The target is nucleoid-associated protein A2V71_04020, from Bacteria candidate phyla.

Target sequence: MFDKAKQLYGLQKKARAIQKELKETEVEAKAANGLVSVVFNGEQHIQEVLIDESLLKPENKRDLEKALQQCVAEAISRVQAIASEKMKAIAGDLNIPGM

Starting binder sequence: MTFEELHRELERGEERDDLPAYARVLRRYREKVRRAAAAYRPDDPFARFFRELDRQLERVLREVEREIARRRRRSSSSSSQ

Computed backbone of the complex, before any changes:
């Protein structure tokens, strides 16, 4: 009973270290030939949105909307992949399905 | 209390062989784990990790509770004066 609790505390401590590391990790995604970019951290918190002034015209509305959607989707996907990779080792020790 | 403070309290309960105190601290530790899981979407890898961690801590708590009950039965048998 005591040894198992110590093992579980060790795994919880590793998970918290990964959380802290992810908070400090940043992912930048670009679209529209670099004219649109977003930055997310590893906890999926948006840090920055940059749009080139050349896209700030009514005729570019749809291109801008598509570029932003693409940037956000890519950033979230890459952050999720980073988080999954870091969690993989400790998830095995808890035997969590699908992690 | 932080996870580290709760863990130190668990260690004190073990060192003193004070299983009722150990169980009380373990219940508080489990509550904090459940709150940590709730901070994420249900399908998030961290939420799934913390829910499984809580499930395994529950099994430890049940073992501790069984030992408390076993000691009380032996203590009652021995207290015939």
């Amino acid at each position: 009973m005591f040894d198992k609790a110590k093992q579980l505390y060790g795994l919880q401590k590793k998970a918290r270290a990964i959380q802290k590391e992810l908070k400090e990790t940043e992912v930048e995604a670009k679209a529209a030939n670099g004219l649109v970019s977003v930055v997310f951290n590893g906890e999926q918190h948006i840090q920055e949105v940059l749009i080139d002034e050349s896209l700030l015209k009514p005729e570019n509305k749809r291109d801008l909307e598509k570029a932003l959607q693409q940037c956000v989707a890519e950033a979230i996907s890459r952050v999720q992949a980073i988080a999954s990779e870091k969690m993989k080792a400790i998830a095995g020790d808890l035997n969590i399905p699908g992690m | 209390m932080t996870f580290e403070e709760l863990h130190r309290e668990l260690e004190r309960g073990e060192e003193r062989d004070d299983l009722p105190a150990y169980a009380r601290v373990l219940r508080r530790y489990r509550e904090k784990v459940r709150r940590a899981a709730a901070a994420y979407r249900p399908d998030d890898p961290f939420a799934r990790f913390f829910r499984e961690l809580d499930r395994q801590l529950e099994r430890v708590l049940r073992e501790v509770e069984r030992e408390i009950a076993r000691r009380r039965r032996r203590s009652s048998s021995s207290s015939s004066q």

All structures and binding effects described here were computed rather than measured.

## Mutant 1

E14A/Y22F/E52R underperformed the starting design in silico. In the binder's first helix, A14 still touched target F2 but gave up the salt bridge to K6. F22, in the second helix, kept the contact with F2. In the third, R52 left target I96, stayed on L94 and hydrogen-bonded to N95 and the A91 backbone. These new bonds apparently did not offset the losses, and the mutant was dropped.

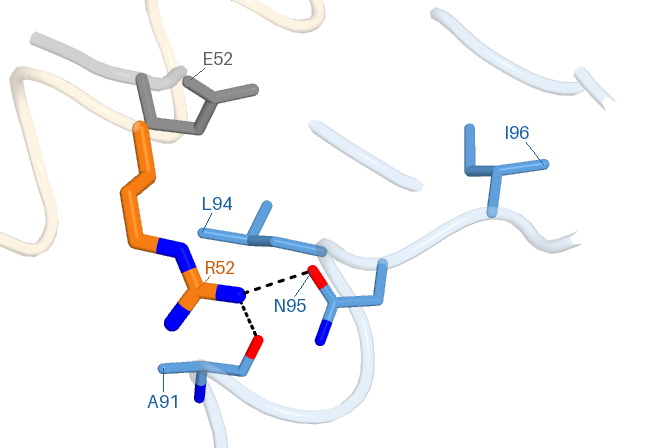
E52R beside target A91, L94, N95 and I96, with the old side chain gray, the new one orange and target residues blue. These views use one predicted model apiece and draw its polar contacts as dashes; the description keeps to bonds found in a majority of the models.

## Mutant 2

F46Y/R48V/F49H/L57M, all in the third helix, was expected to hurt binding severely. No reliable complex could be modelled. Binder F46 had rested against target A15, I18, Q19, L22 and M87, and F49 among L11, Q12, A15, M87, I90, L94 and I96. A polar histidine plausibly suited that mostly hydrophobic site poorly, though the other substitutions may have contributed.

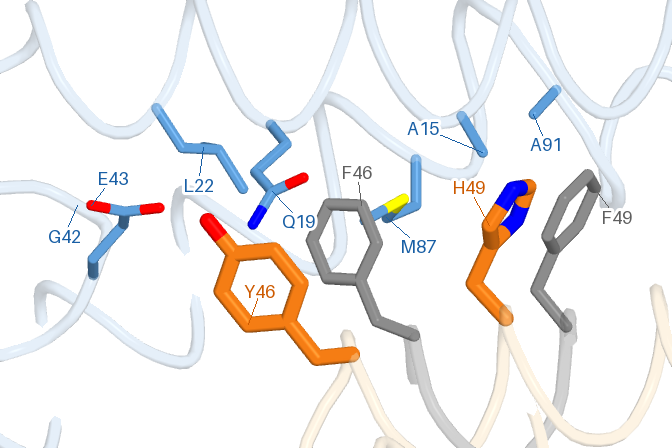
F49H and F46Y with target A15, Q19, L22, G42, E43, M87 and A91.

## Mutant 3

Y22V/F46V/L53I underperformed in silico. Binder V22 still reached target F2, but V46 retained only M87, and I53 kept Q12 while losing L8. The short valine and differently branched isoleucine probably left the third helix less snugly seated.

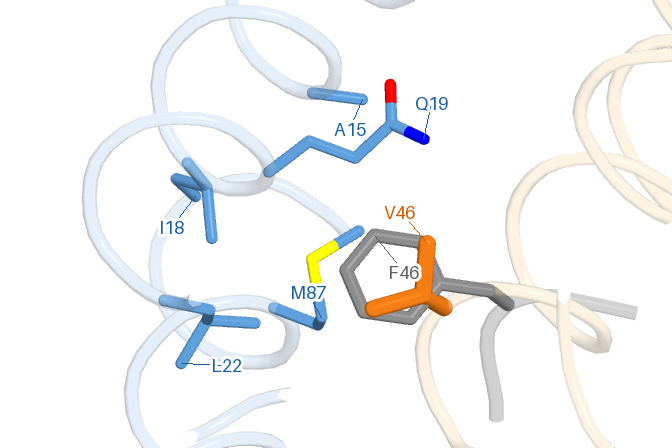
F46V with target A15, I18, Q19, L22 and M87.

## Mutant 4

F3H/F50I/V64N/E67T fell far below the starting design in silico. Binder H3 moved from target Q12 and R16 to Y9 and K13, hydrogen-bonding to Y9, and the salt bridge from binder E4 to R16 disappeared. I50 remained marginal to the interface. Further along the third helix, N64 set a polar amide against target M1, which T67 hardly reached. Both the shifted first helix and poorer cover for M1 may have mattered.

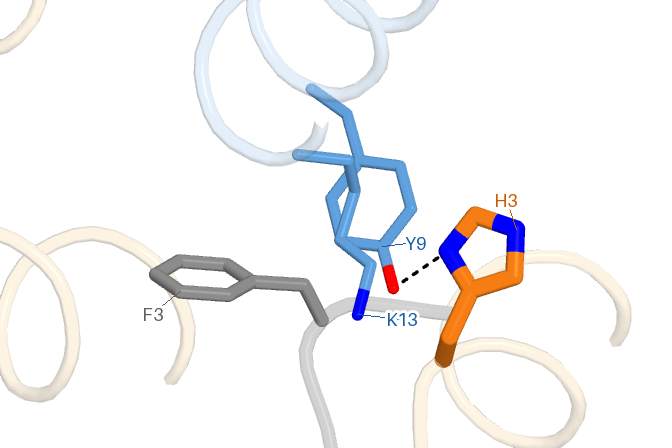
F3H near target Y9 and K13, with the old binder superimposed on the new pose.

## Mutant 5

H7G/L19V/Y22L performed about as well as the starting design in silico and was not kept. Binder G7 only grazed target Y9, and V19 largely withdrew from M1 and F2. However, L22 covered both M1 and F2, while binder F3 picked up Y9 and K13, so neighbors may have compensated for the smaller side chains.

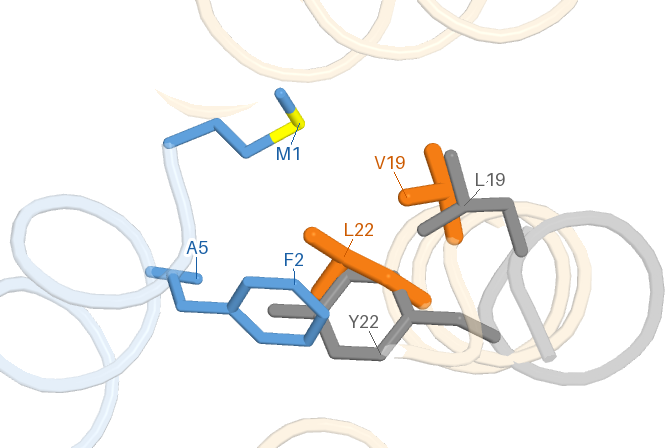
Y22L and L19V with target M1, F2 and A5.

## Mutant 6

E11D/D43M/P45V/F50Y outperformed the starting design in silico and became the best design so far. Early in the third helix, binder P45 had only brushed the target, whereas V45 settled against A83, S84, M87 and M99. D11 and Y50 made glancing contacts, and M43, in the preceding loop, made no lasting one. The valine's extra hydrophobic packing was the likeliest contributor, though it was not tested alone. The gain came despite losing the salt bridge from binder E4 to target R16.

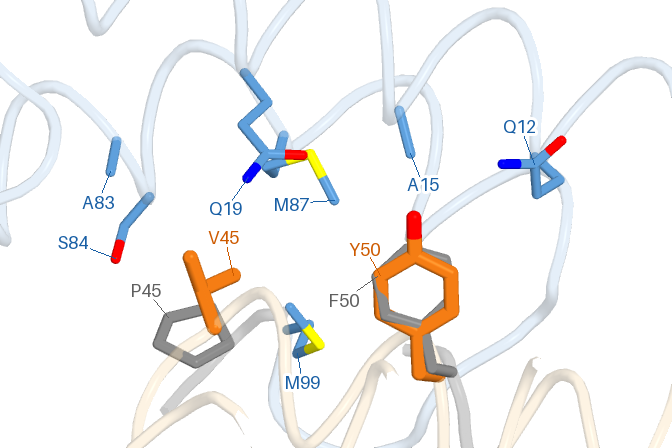
P45V and F50Y with target Q12, A15, Q19, A83, S84, M87 and M99.

## Mutant 7

H7A/V45W/E52L was expected to hurt binding relative to mutant 6. Binder A7 still touched target Y9. The bulky W45 gained A91 but lost A83 and M99, and L52, although hydrophobic, did not hold the glutamate's contacts with L94 and I96. Binder R48 also let go of target P97 and M99, suggesting a looser hold on the target's C-terminal tail.

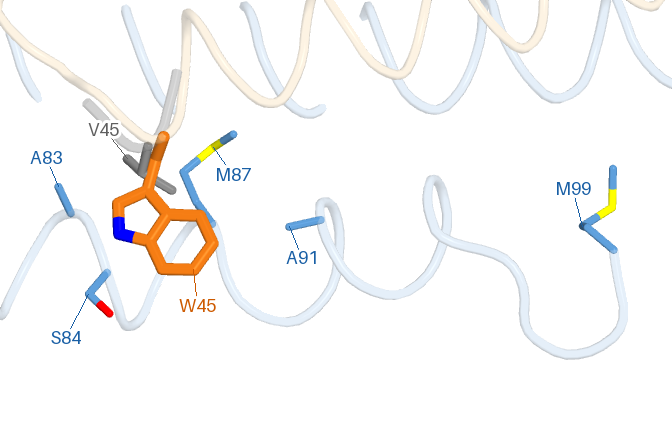
V45W with target A83, S84, M87, A91 and M99.

## Mutant 8

H7W/F46W/F49L/L53K underperformed mutant 6 by a wide margin in silico. The binder had no dependable modelled placement, so its new contacts were unknown. Both interface phenylalanines of the third helix had changed size, and a charged lysine had replaced the leucine against target L8. Any of these, or the large tryptophan where histidine had met target Y9, could have spoiled the fit.

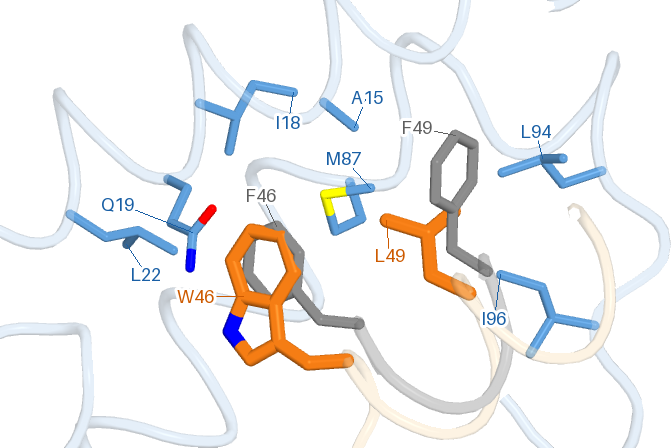
F49L and F46W with target A15, I18, Q19, L22, M87, L94 and I96.

## Mutant 9

F46Y/F49L/V64M was expected to hurt binding. Binder Y46 held target Q19, L22 and M87 but not A15 or I18. L49 kept M87, I90 and I96 and added A91, yet no longer reached L11, Q12, A15 or L94. M64 stayed on target M1 while binder V60 and E63 came away from it. Thinner packing at both ends of the helix may have been the cost.

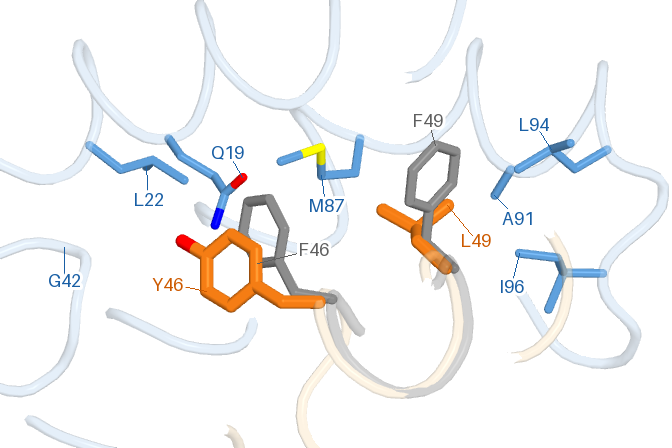
F49L and F46Y with target Q19, L22, G42, M87, A91, L94 and I96.

## Mutant 10

F3W/H7G/E14A, all in the first helix, matched mutant 6 in silico and was set aside. Binder W3 kept target Q12, added R16 and hydrogen-bonded to Y9 through its backbone. G7 had little contact, and A14 again lost the salt bridge to target K6. That bridge appeared dispensable here, perhaps offset by the returning one between binder E4 and target R16.

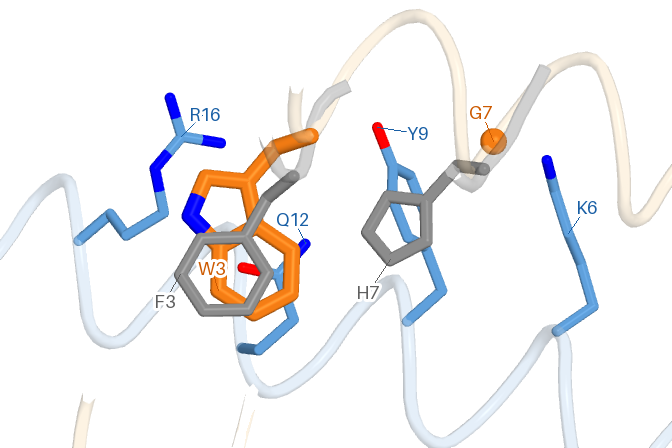
F3W and H7G with target K6, Y9, Q12 and R16.

## Mutant 11

H7W/V45T/F49E/L53K was expected to hurt binding greatly. The complex could not be modelled with confidence. In the earlier arrangement, binder E49 would have sat among target L11, M87, I90 and I96, and K53 against L8. Burying charges there would be costly, although H7W and the more polar T45 could not be excluded as causes.

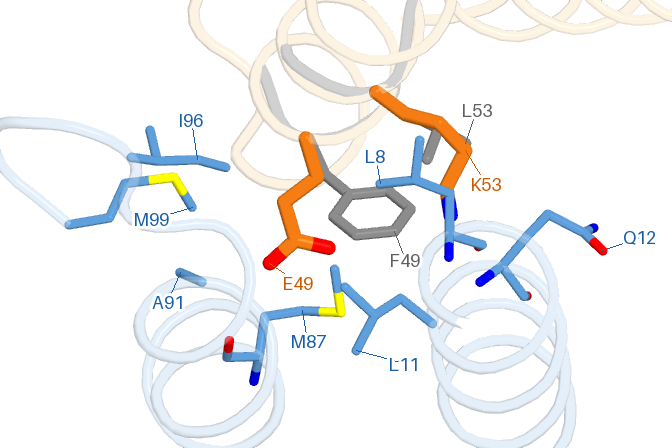
F49E and L53K, superimposed on the earlier design's pose, with target L8, L11, Q12, M87, A91, I96 and M99.

## Mutant 12

F3Y/E4G/F49V/E52S underperformed mutant 6 in silico. Binder Y3 added target R16, and position 4 remained peripheral. S52 preserved the contacts with target L94 and I96 and hydrogen-bonded to the L94 backbone. The clearest loss was at V49, which reached only M87 and I96, probably leaving much of the phenylalanine's space unfilled.

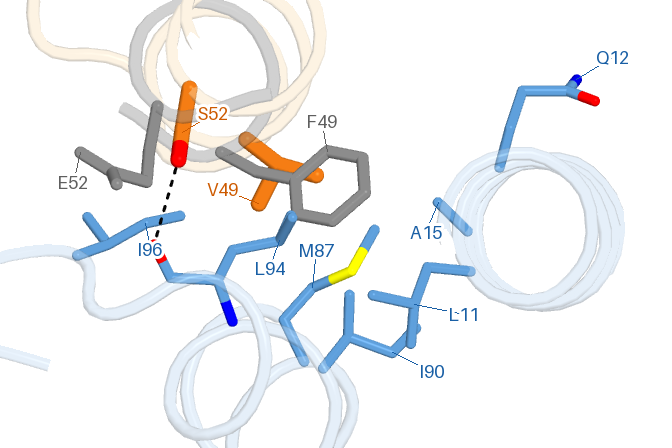
F49V and E52S with target L11, Q12, A15, M87, I90, L94 and I96.

## Mutant 13

E14K/E63K/E67I was expected neither to help nor to hurt, so mutant 6 remained the best design so far. Binder K14 lost the salt bridge to target K6 but still touched F2, and K63 and I67 both stayed against M1. These peripheral contacts seemed to depend on side-chain carbons more than on charge.

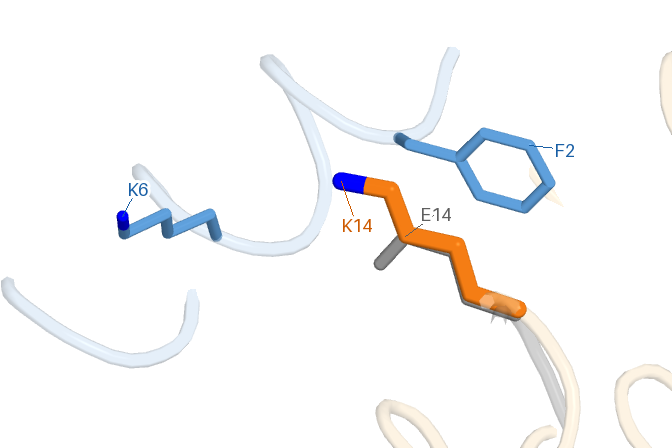
E14K with target F2 and K6.

## Mutant 14

F3W/H7G/D11N/R48I came out level with mutant 6 in silico and was not adopted. Binder W3 and G7 behaved much as in mutant 10, and N11 lost a faint contact with target K6. I48 could not make the arginine's hydrogen bond to the target P97 backbone, but lay against I96 and M99. Hydrophobic contact with the tail may have stood in for that bond.

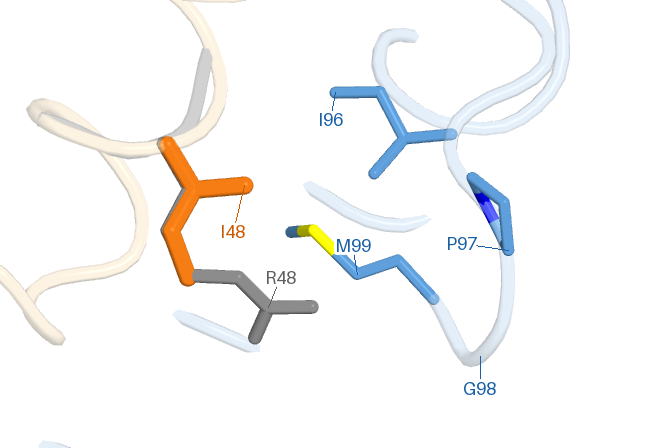
R48I with target I96, P97, G98 and M99.

## Mutant 15

H7G/E14G/P42L outperformed mutant 6 in silico and was carried forward as the best design so far. In the binder's loop, P42 had made no stable contact, whereas L42 formed a backbone hydrogen bond to target Q80. Unlike proline, leucine has a backbone NH and allows more flexibility. The glycines gave up most contact with target Y9 and F2, along with the K6 salt bridge, while binder F3 gained Y9 and K13. H7G and other replacements of E14 had appeared in neutral mutants, making P42L a plausible but unproven source of the gain.

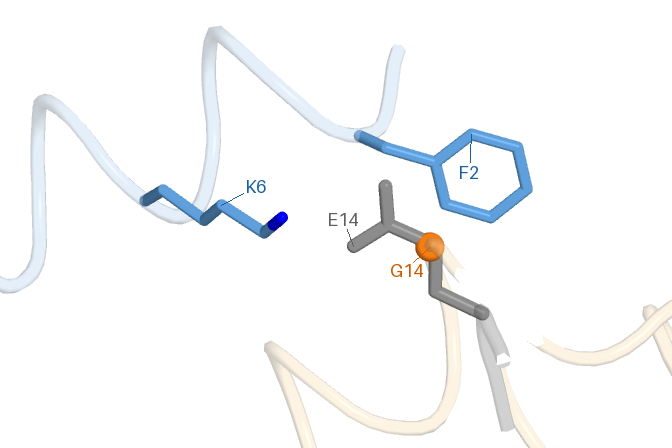
E14G with target F2 and K6.

## Mutant 16

E4L/Y40H/F46Y/F49I performed on a par with mutant 15 in silico and was not retained. Binder L4 stayed at the margin, and H40 traded a hydrogen bond to target E43 for one to Q19. Y46 kept its packing and bonded to E43 instead. I49 touched only target M87 and I90, while binder L53 gained L94. These gains may have compensated, but the contacts did not fully explain why losing F49 was tolerated here.

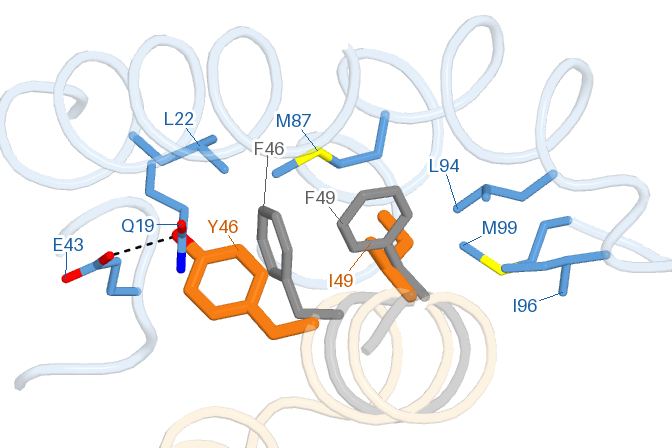
F49I and F46Y with target Q19, L22, E43, M87, L94, I96 and M99.

## Mutant 17

G7M/G14K/Y29Q/E52F underperformed mutant 15 heavily in silico. Binder Q29 preserved the hydrogen bond to target Q12, F52 stayed on L94 and I96, and K14 made no consistent contact. M7 gained target A5, K6 and Y9, but binder F3 lost Q12, K13 and its backbone bond to Y9. The first helix may have shifted, though the contacts did not account for so large a drop.

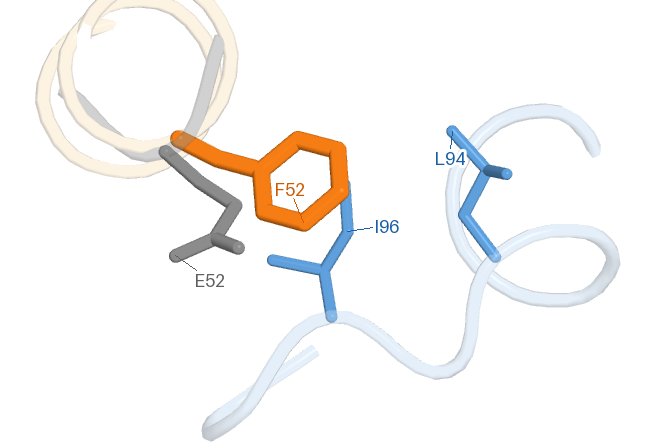
E52F with target L94 and I96.

## The final design

Mutant 15 was the best overall and far outperformed the starting design in silico, with a confidently predicted interface. It carried H7G/E11D/E14G/P42L/D43M/P45V/F50Y.

Final binder sequence: MTFEELGRELDRGGERDDLPAYARVLRRYREKVRRAAAAYRLMDVFARFYRELDRQLERVLREVEREIARRRRRSSSSSSQ

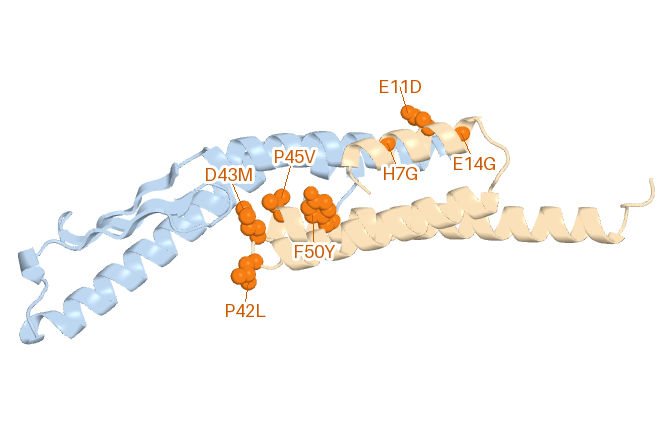
The whole final complex, with the target pale blue, the binder pale orange and side chains that differ from the start as orange spheres.

## What the predictions favored

The predictions favored a hydrophobic face on the binder's third helix: F49 among target L11, A15, M87, I90, L94 and I96; an aromatic residue at 46 against Q19, L22 and M87; and leucines at 53 and 57 against L8. Phenylalanine was safest at 49, although isoleucine was tolerated in one combination. Every mutant with a polar or charged residue at 49, or lysine at 53, fared far worse.

The improved designs also carried a compact valine at binder position 45, against target A83, S84 and M87, and finally a loop leucine at 42 with a backbone bond to Q80. Binder E52 was worth keeping beside target L94 and I96, since every mutant replacing it underperformed, always alongside other substitutions.

The edges were more permissive. The predictions accepted phenylalanine or tryptophan at binder position 3, arginine or isoleucine at 48, and changes of charge at 14, 63 and 67. They favored glycine over a bulky side chain at 7, and gave little reason to preserve the binder E14 salt bridge to target K6.